# Reading the interface of a minibinder for 3-beta-hydroxysteroid dehydrogenase

The target is a bacterial 3-beta-hydroxysteroid dehydrogenase.

Target sequence: MRHHAVLTRAGIGGQAARVFDFTDKVVLITGGASGLGASCSARFIAAGATVVLTDIDEPRGRALVGKLGGRARFMVHDVSDEARWSAVVAAIQAELGRLDVLVNSAGIGIMGTIEDTSLEDFRRVHAVNVEGVFLGCKAALPLLRRSARETGDASIINLSSVAGLRGAAKLAAYCASKGAVRLLSKSIALHCAERGDAVRCNSLHPSYIDTPMVHAMIEAAPDPARARKILERVSPAGRLGRPEEVAEVVLFLASPAASFLNGVELPIDGGTTAR

Starting binder sequence: MKRKKFKVETAEDEEWLFWFSGEGMRFLKKLYEDNKDSKDPDEKEDAEIAKYMIDVIQDTEKDFLEQ

Predicted complex (target, then binder):
């Protein structure tokens, strides 16, 4: 009986296949109603965590919580609002009593060269992508620190981009914002280490992730299978990354397996930045 | 037949659009130019698909800029 279950995965219900266990952990995910944030929310729930996901899109956030079940919570949240950050962290403290992982995934993109980008648009991108991360880390750190005293580990993961590692002429404000997140993450990592806090802080830099937009573009082509193969040749890996693969790395960075990773800038890009 | 419009909803979608306007577009344009006059049916199909993708990416980028 046991010998057969070890040799085949059919019918064994996913036992022993789980890499990470977040039972009794509390995770806060901004931008959690869509995109990579939603993938992270689902993955942490599947790993046993209680997840508070926040977003400005209340209908989408509440629908996602309905799908994820009783360990998911939703709060409406503009990450650029300092008072709202205080209220979100206070609610987590009051209801759940701890915070073990902060995932800063909220962000906006804006297109433009240095000549095309207005100061207003530049500021708007920075208010969400930079100030939102700053405010979140600042507001959450006291609770993360207290929780880490009990468990020996707490983690901040900041979603940046390959655009925070390499430039793109048409993404002036976006690159600036994601580069700022990269360096801010290192400053926070060093601060926590110097205090002797067991709180780590790392940035994540995805590129070439398969999204609903890219999927729809492929499926509308005259020969979708061939179109997909052609598109995937732009990546050194010869394929697109899956949102779930990014979420797995977030879980890894949040786990004890990553206990000596602090202040790293980790690309998830199929080799794009290696060339 | 009506070209399908694609929604740009996330920062990841926007990043894709701009990477394809740069490196991806250069790759697709080279693929098209190298193969558009090929006698090999597979290479000619690659050129046709590359042309399709170039057009879709440019239309999506144009619609996004006009929002």
């Amino acid at each position: 009986m046991r010998h057969h279950a070890v040799l085949t995965r059919a019918g064994i219900g996913g036992q022993a296949a789980r890499v990470f266990d977040f039972t009794d952990k509390v995770v806060l995910i901004t931008g959690g109603a869509s995109g990579l944030g939603a993938s992270c929310s689902a993955r942490f729930i599947a790993a046993g965590a209680t997840v508070v996901l926040t977003d400005i899109d209340e209908p989408r956030g509440r629908a996602l919580v309905g799908k994820l079940g009783g360990r998911a919570r939703f709060m409406v949240h503009d990450v650029s609002d300092e008072a709202r950050w205080s209220a979100v962290v206070a609610a987590i403290q009051a209801e759940l009593g701890r915070l073990d992982v902060l995932v800063n995934s909220a962000g906006i993109g804006i297109m433009g060269t240095i000549e095309d980008t207005s100061l207003e648009d530049f500021r708007r991108v920075h208010a969400v992508n930079v100030e939102g991360v700053f405010l979140g880390c600042k507001a959450a750190l006291p609770l993360l620190r207290r929780s880490a005293r009990e468990t020996g580990d707490a983690s901040i993961i900041n979603l940046s981009s390959v655009a925070g590692l390499r430039g793109a002429a048409k993404l002036a404000a976006y690159c600036a914002s994601k580069g700022a997140v990269r360096l801010l993450s290192k400053s926070i990592a060093l601060h926590c280490a110097e205090r002797g806090d067991a709180v780590r802080c790392n940035s994540l830099h995805p590129s070439y992730i398969d999204t609903p937009m890219v999927h729809a573009m492929i499926e509308a082509a005259p020969d979708p299978a061939r179109a997909r193969k052609i598109l995937e040749r732009v990546s050194p890996a010869g394929r697109l990354g899956r949102p779930e693969e990014v979420a797995e790395v977030v879980l890894f960075l949040a786990s004890p397996a990553a206990s000596f990773l602090n202040g790293v800038e980790l690309p998830i890009d199929g080799g794009t930045t290696a060339r | 037949m009506k070209r399908k419009k694609f929604k740009v909803e996330t920062a990841e979608d926007e990043e894709w659009l701009f990477w394809f306007s740069g490196e991806g577009m250069r790759f697709l344009k080279k693929l098209y130019e190298d193969n558009k006059d090929s006698k090999d049916p597979d290479e000619k199909e690659d050129a046709e698909i590359a042309k399709y993708m170039i057009d879709v990416i440019q239309d999506t980028e144009k619609d996004f800029l006009e929002q």

All structures and outcomes here are computed, not measured by experiment.

## The two helices and their target partners

Problem: Phe64, near the end of the binder's second helix, rests against the target's Met111. What is your call on Phe64Tyr: keep, cut, or indifferent?

Solution: Indifferent; predicted binding is flat. Tyrosine trades the Met111 contact for a hydrogen bond to the backbone of target Gly109, apparently an even exchange. The parent sequence, meaning the best design so far, changes only when a mutant beats it, so Phe64 stays.

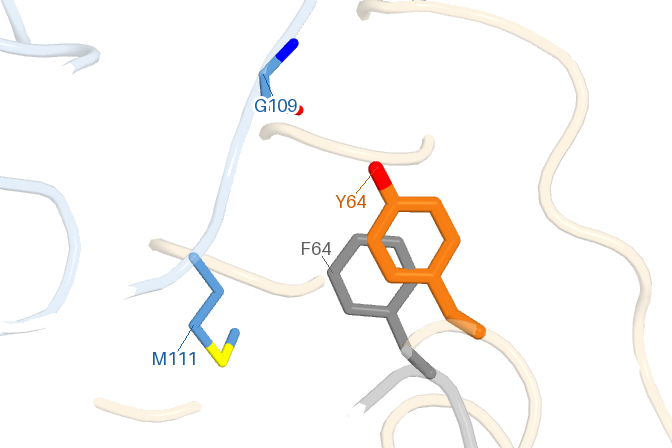
Phe64Tyr beside target Gly109 and Met111, with the old side chain in gray, the new one in orange and target residues in blue. In every panel, a dashed line is a polar contact in that particular model; the text goes by what most predictions agree on, which may be fewer bonds.

Problem: Phe18, in the binder's first helix, touches target Met111 and Leu171. Does the Phe18Trp mutant enhance binding?

Solution: No, predicted binding is essentially unaltered. The binder shifts, and the larger ring meets target Val162, Ala163, Arg166 and Tyr208. Binder Asp13 loses its hydrogen bond to target Thr211, so the rearrangement may cost as much as it gains.

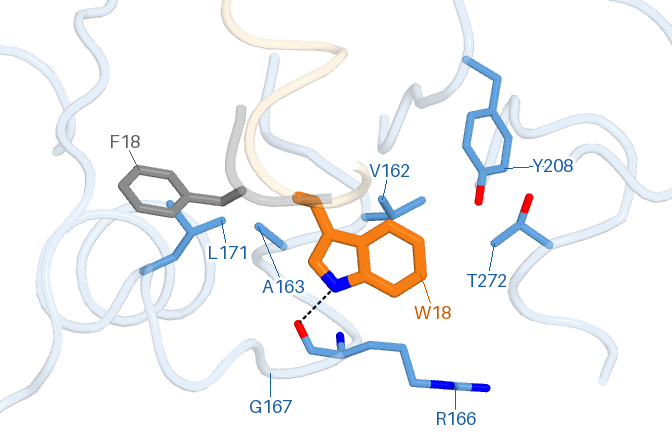
Phe18Trp near target Val162, Ala163, Arg166, Leu171 and Tyr208, with the old binder laid onto the new pose.

Problem: Also in the first helix, binder Phe27 lies against target Ile230, Arg233 and Val234. What does Phe27Tyr do to binding?

Solution: It leaves modelled binding about the same. Tyrosine keeps both nonpolar partners and hydrogen-bonds to the Ile230 backbone, but leaves Arg233. A hydroxyl must give up water to make such a bond, which may limit the benefit.

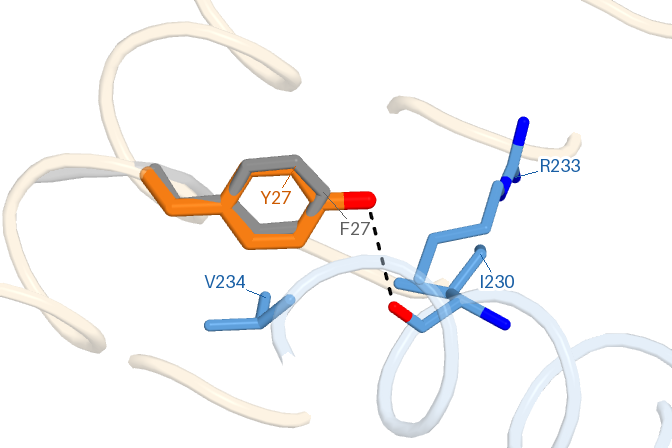
Phe27Tyr with target Ile230, Arg233 and Val234.

Problem: Glu14, early in the binder's first helix, touches target Gly109 and hydrogen-bonds to its backbone. In the model, does Glu14Leu tighten or loosen the complex?

Solution: Neither; the modelled complex is about as tight as before. Leucine contacts target Gly109, Leu171 and Tyr174, and this nonpolar packing plausibly just pays for the lost hydrogen bond.

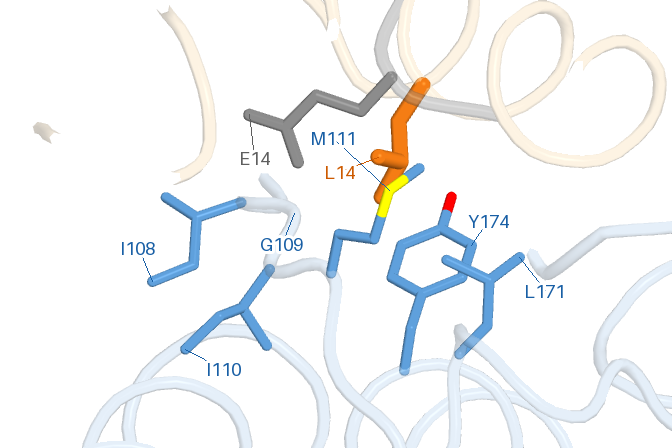
Glu14Leu among target Gly109, Ile110, Leu171 and Tyr174.

## Along the target's helices

Problem: Phe6, in the binder's opening loop, covers target Ala216, Met217 and Ala220. Is the Phe6Val mutant a worse binder than the parent sequence?

Solution: No, it is predicted to bind about the same. Valine reaches target Met213, Ala216 and Met217, while binder Lys4 picks up Ala220. This patch seems not to require an aromatic ring.

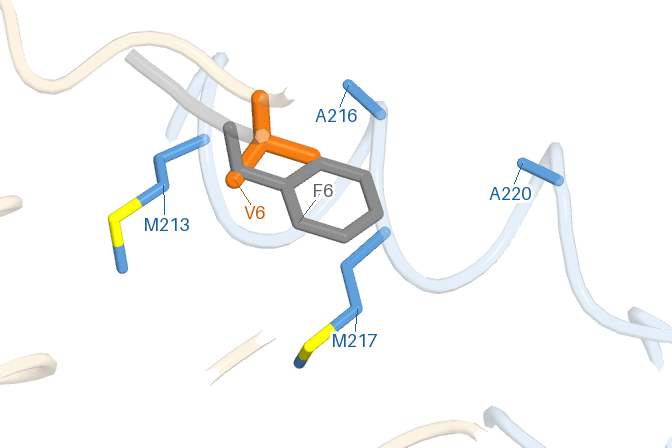
Phe6Val against target Met213, Ala216, Met217 and Ala220.

Problem: Asp46, in the binder's second helix, forms a salt bridge with target Arg226 and touches Ile230. Is Asp46Pro a keep, a cut, or indifferent?

Solution: Cut; predicted binding worsens. The mutant cannot be placed reliably on the target, so its contacts are unknown. Proline removes the negative charge and lacks the backbone hydrogen that helices use for bonding, and either change could be responsible.

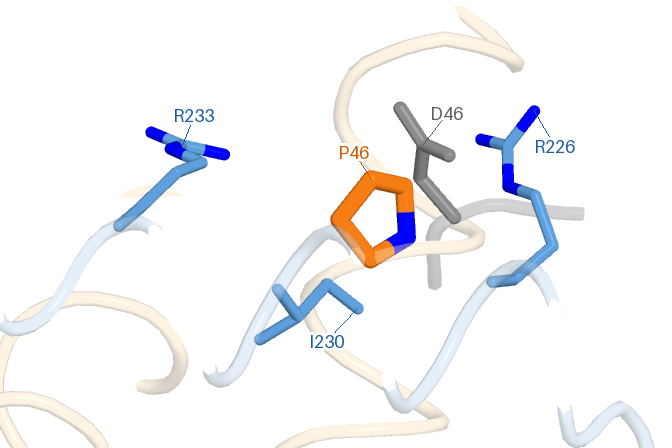
Asp46Pro with target Arg226, Ile230 and Arg233.

Problem: Back in the binder's loop, Phe6 still sits on target Ala216, Met217 and Ala220. Does Phe6Met enhance binding?

Solution: No, computed binding hardly moves. Methionine settles against target Met213 and Met217. Since phenylalanine, valine and methionine perform alike, this position appears to accept nonpolar side chains of quite different shapes.

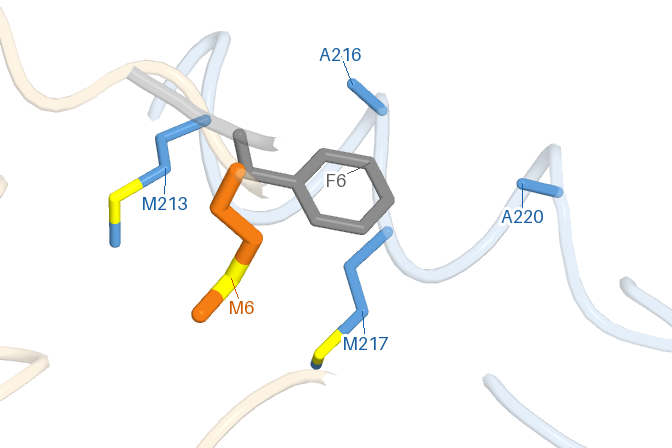
Phe6Met beside target Met213, Ala216, Met217 and Ala220.

Problem: In the same loop, binder Val8 touches target Met213. How does Val8Leu affect binding?

Solution: It leaves predicted binding unchanged. The longer side chain still finds only Met213, so its extra carbon probably buries little more surface. New contacts elsewhere, such as binder Phe64 with target Ile110, bring no evident benefit.

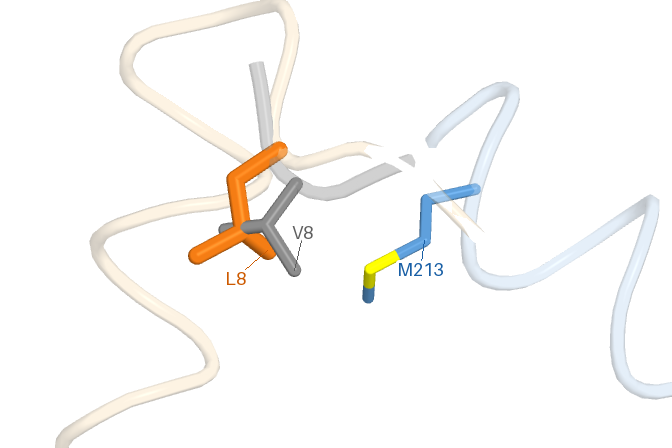
Val8Leu next to target Met213.

Problem: Phe20, in the binder's first helix, leans on target Leu231 and Val234. Does Phe20Ile tighten or loosen the modelled complex?

Solution: Neither; it holds about equally well in the model. Isoleucine keeps both partners, suggesting that a branched hydrocarbon can stand in for the ring. Nearby, binder Trp16 gains target Met213 and Met217 but loses Leu240 and its hydrogen bond to the Ile209 backbone.

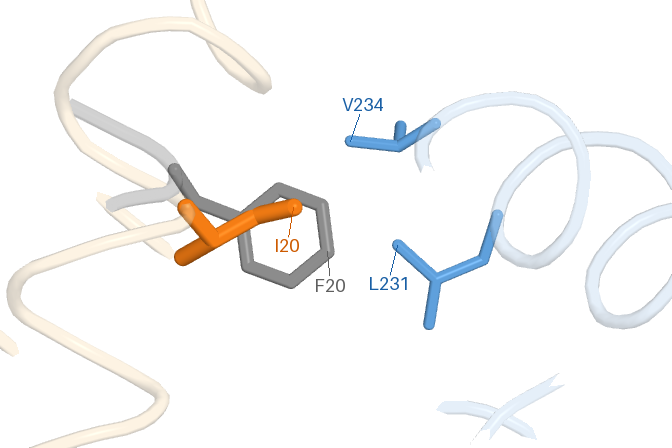
Phe20Ile against target Leu231 and Val234.

## The opening loop and the ends of the helices

Problem: Glu9, in the binder's loop, only grazes target Arg60. Does Glu9Gln make a worse binder than the parent sequence?

Solution: No, expected binding is about the same. Glutamine makes only glancing contact with target Ser34 and Arg60. With so little engagement, the charge probably counts for little in this parent sequence.

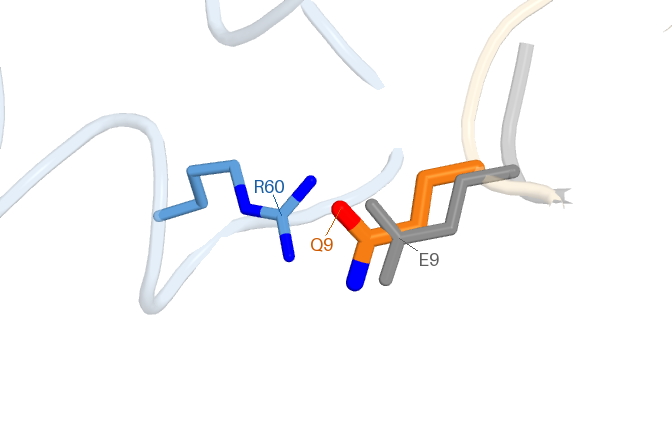
Glu9Gln near target Arg60.

Problem: Binder Glu14, in the first helix, still touches target Gly109 and hydrogen-bonds to its backbone. What is your call on Glu14Val: keep, cut, or indifferent?

Solution: Keep; predicted binding improves, and this mutant becomes the parent sequence. Valine nestles against target Gly109 and Ile110, while among other adjustments binder Lys4 gains target Ala220 and binder Phe18 moves from target Met111 to Ala168. Removing the charge cannot be the whole explanation, because leucine did that without a gain. Valine's compact, branched shape probably fits this target loop better.

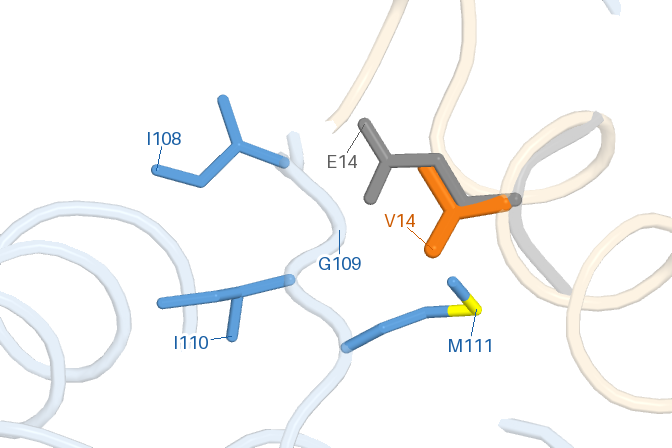
Glu14Val along target Ile108, Gly109, Ile110 and Met111.

Problem: Lys4, in the binder's loop, now rests on target Ala220. Does the Lys4Ile mutant enhance binding?

Solution: No, it reduces predicted binding. Isoleucine still touches Ala220, but binder Phe6 loses that partner, and binder Val8 and Thr60 part from target Met213 and Met217, respectively. The stiffer side chain may unsettle the loop, although the contacts give no firm explanation.

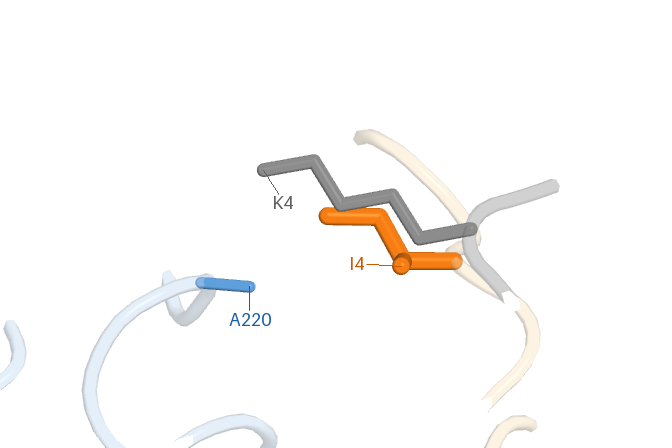
Lys4Ile beside target Ala220.

Problem: Leu65, at the end of the binder's second helix, touches target Met111. What does Leu65Phe do to binding?

Solution: It impairs binding in the model. The ring finds no partner beyond Met111, and distant contacts rearrange, with binder Phe6 leaving target Ala220 and binder Trp19 leaving target Leu231. Perhaps the added bulk changes how the binder sits.

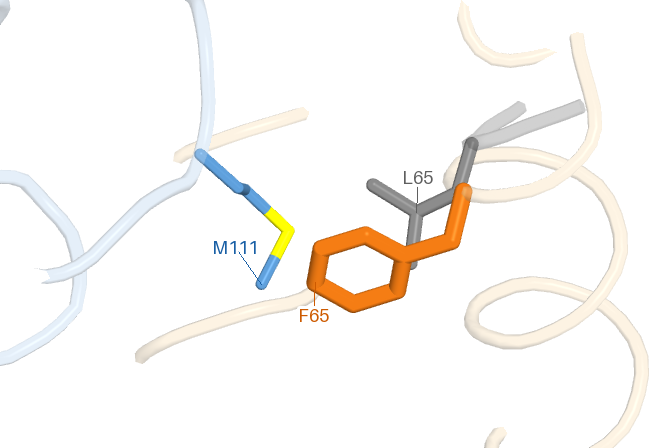
Leu65Phe next to target Met111.

## The first helix near the target's Leu171 and Tyr174

Problem: Glu15, in the binder's first helix, hydrogen-bonds to target Ser161 and Tyr174 and also lies against that tyrosine. In the model, does Glu15Ala tighten or loosen the complex?

Solution: It loosens the modelled complex. Alanine makes no lasting contact with the target. Glutamate's carboxylate can accept hydrogen bonds from both hydroxyl groups, and losing that polar anchor is the likely cost.

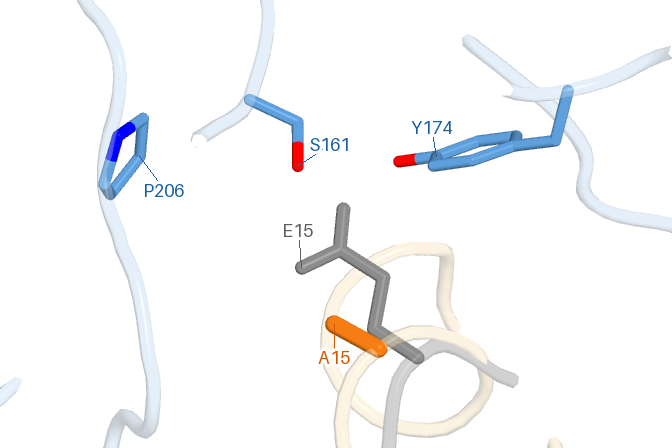
Glu15Ala with target Ser161, Tyr174 and Pro206.

Problem: One helical turn along, binder Phe18 now contacts target Ala168 and Leu171. Is the Phe18Gly mutant a worse binder than the parent sequence?

Solution: No, it is predicted to bind far better, and it becomes the parent sequence. Glycine merely brushes target Met111 and Leu171, while binder Leu17 gains target Met213. These contacts alone do not explain so large a gain, especially as glycine usually destabilizes helices. One inference is that a big ring, whether phenylalanine or tryptophan, crowds this spot, and removing it lets the helix seat more comfortably.

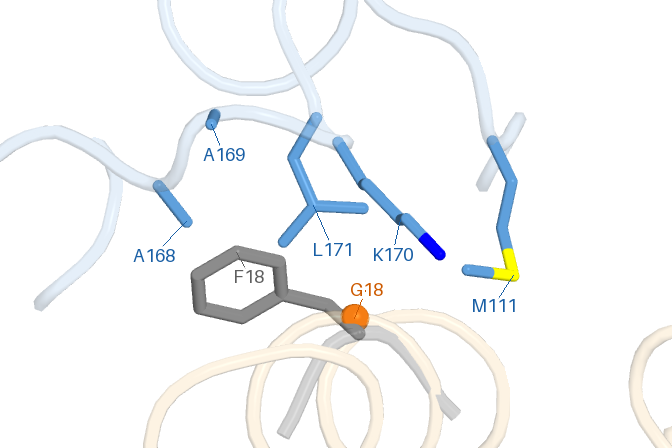
Phe18Gly among target Met111, Ala168, Ala169, Lys170 and Leu171.

## The face of the second helix

Problem: Met53, midway along the binder's second helix, touches target Leu231 in the current parent sequence. Is Met53Phe a keep, a cut, or indifferent?

Solution: Keep; computed binding improves, and the replacement joins the parent sequence. Phenylalanine retains Leu231 and adds target Met217, Ile218 and Ala227. Its broad, rigid ring probably fills this nonpolar hollow more completely than a slender methionine does.

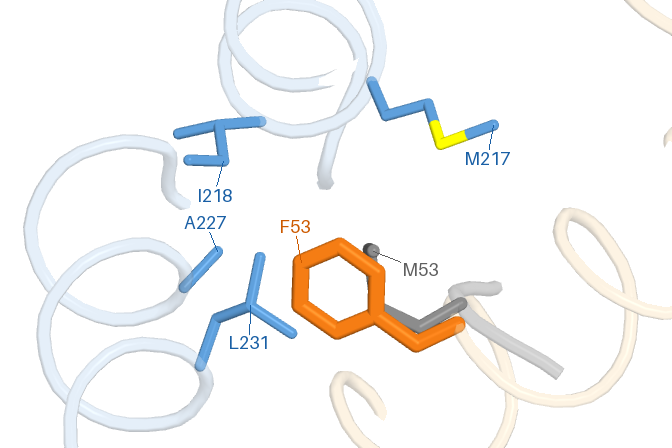
Met53Phe among target Met217, Ile218, Ala227 and Leu231.

Problem: Glu45, early in the binder's second helix, forms a salt bridge with target Arg226 but also presses against the like-charged target Asp223. Does Glu45Leu enhance binding?

Solution: No, predicted binding is about the same, so Glu45 stays. Leucine remains in contact with both residues. It removes an attraction and a repulsion together, and the two effects may cancel.

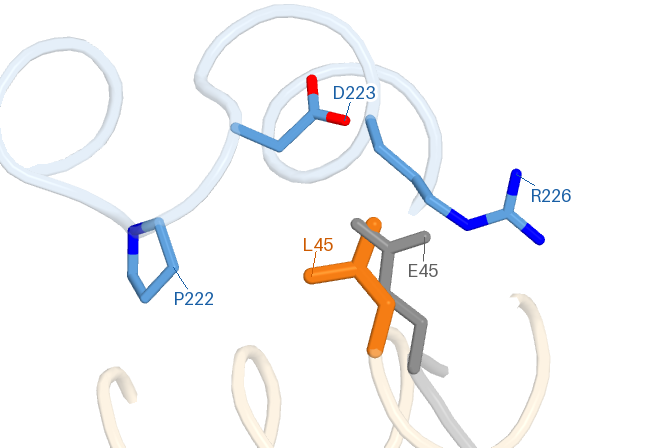
Glu45Leu near target Pro222, Asp223 and Arg226.

## The interface as a whole

The best design carries Glu14Val, Phe18Gly and Met53Phe. It is predicted to bind far better than the starting sequence, and its interface is modelled with confidence.

Final binder sequence: MKRKKFKVETAEDVEWLGWFSGEGMRFLKKLYEDNKDSKDPDEKEDAEIAKYFIDVIQDTEKDFLEQ

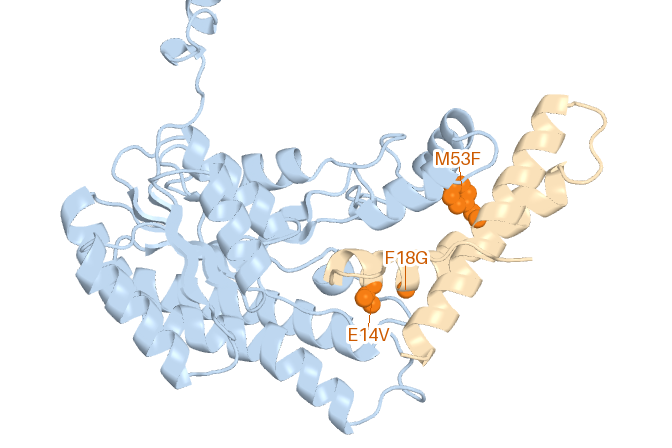
The whole final complex, with the target in pale blue, the binder in pale orange and the side chains that differ from the start as orange spheres.

On the binder's first helix, the predictions favor a close match in size and polarity. Position 14 does best with a compact valine against target Gly109 and Ile110, while position 15 benefits from a glutamate that reaches target Ser161 and Tyr174. At position 18, glycine is strongly preferred to either aromatic tried. Binder Trp16 and Trp19 lie against target Tyr208, and binder Asp13 hydrogen-bonds to target Thr211, though no mutant tests these positions.

On the second helix, the predictions favor phenylalanine over methionine at position 53, facing target Met217, Ile218, Ala227 and Leu231, with binder Ile49, Tyr52 and Val56 extending the nonpolar surface. They also favor keeping binder Asp46, the partner of target Arg226, over a proline.

Binder positions 6, 8, 20, 27 and 64 tolerate the other nonpolar or aromatic side chains tried, and positions 9 and 45 can lose their charge with little predicted effect. The choices to avoid, according to the model, are a large ring at 18, alanine at 15, proline at 46, isoleucine at 4 and phenylalanine at 65. Overall, the predictions favor a binder that keeps its polar anchors, fills the hollow beside the target's Ile218 and leaves room beside its Leu171.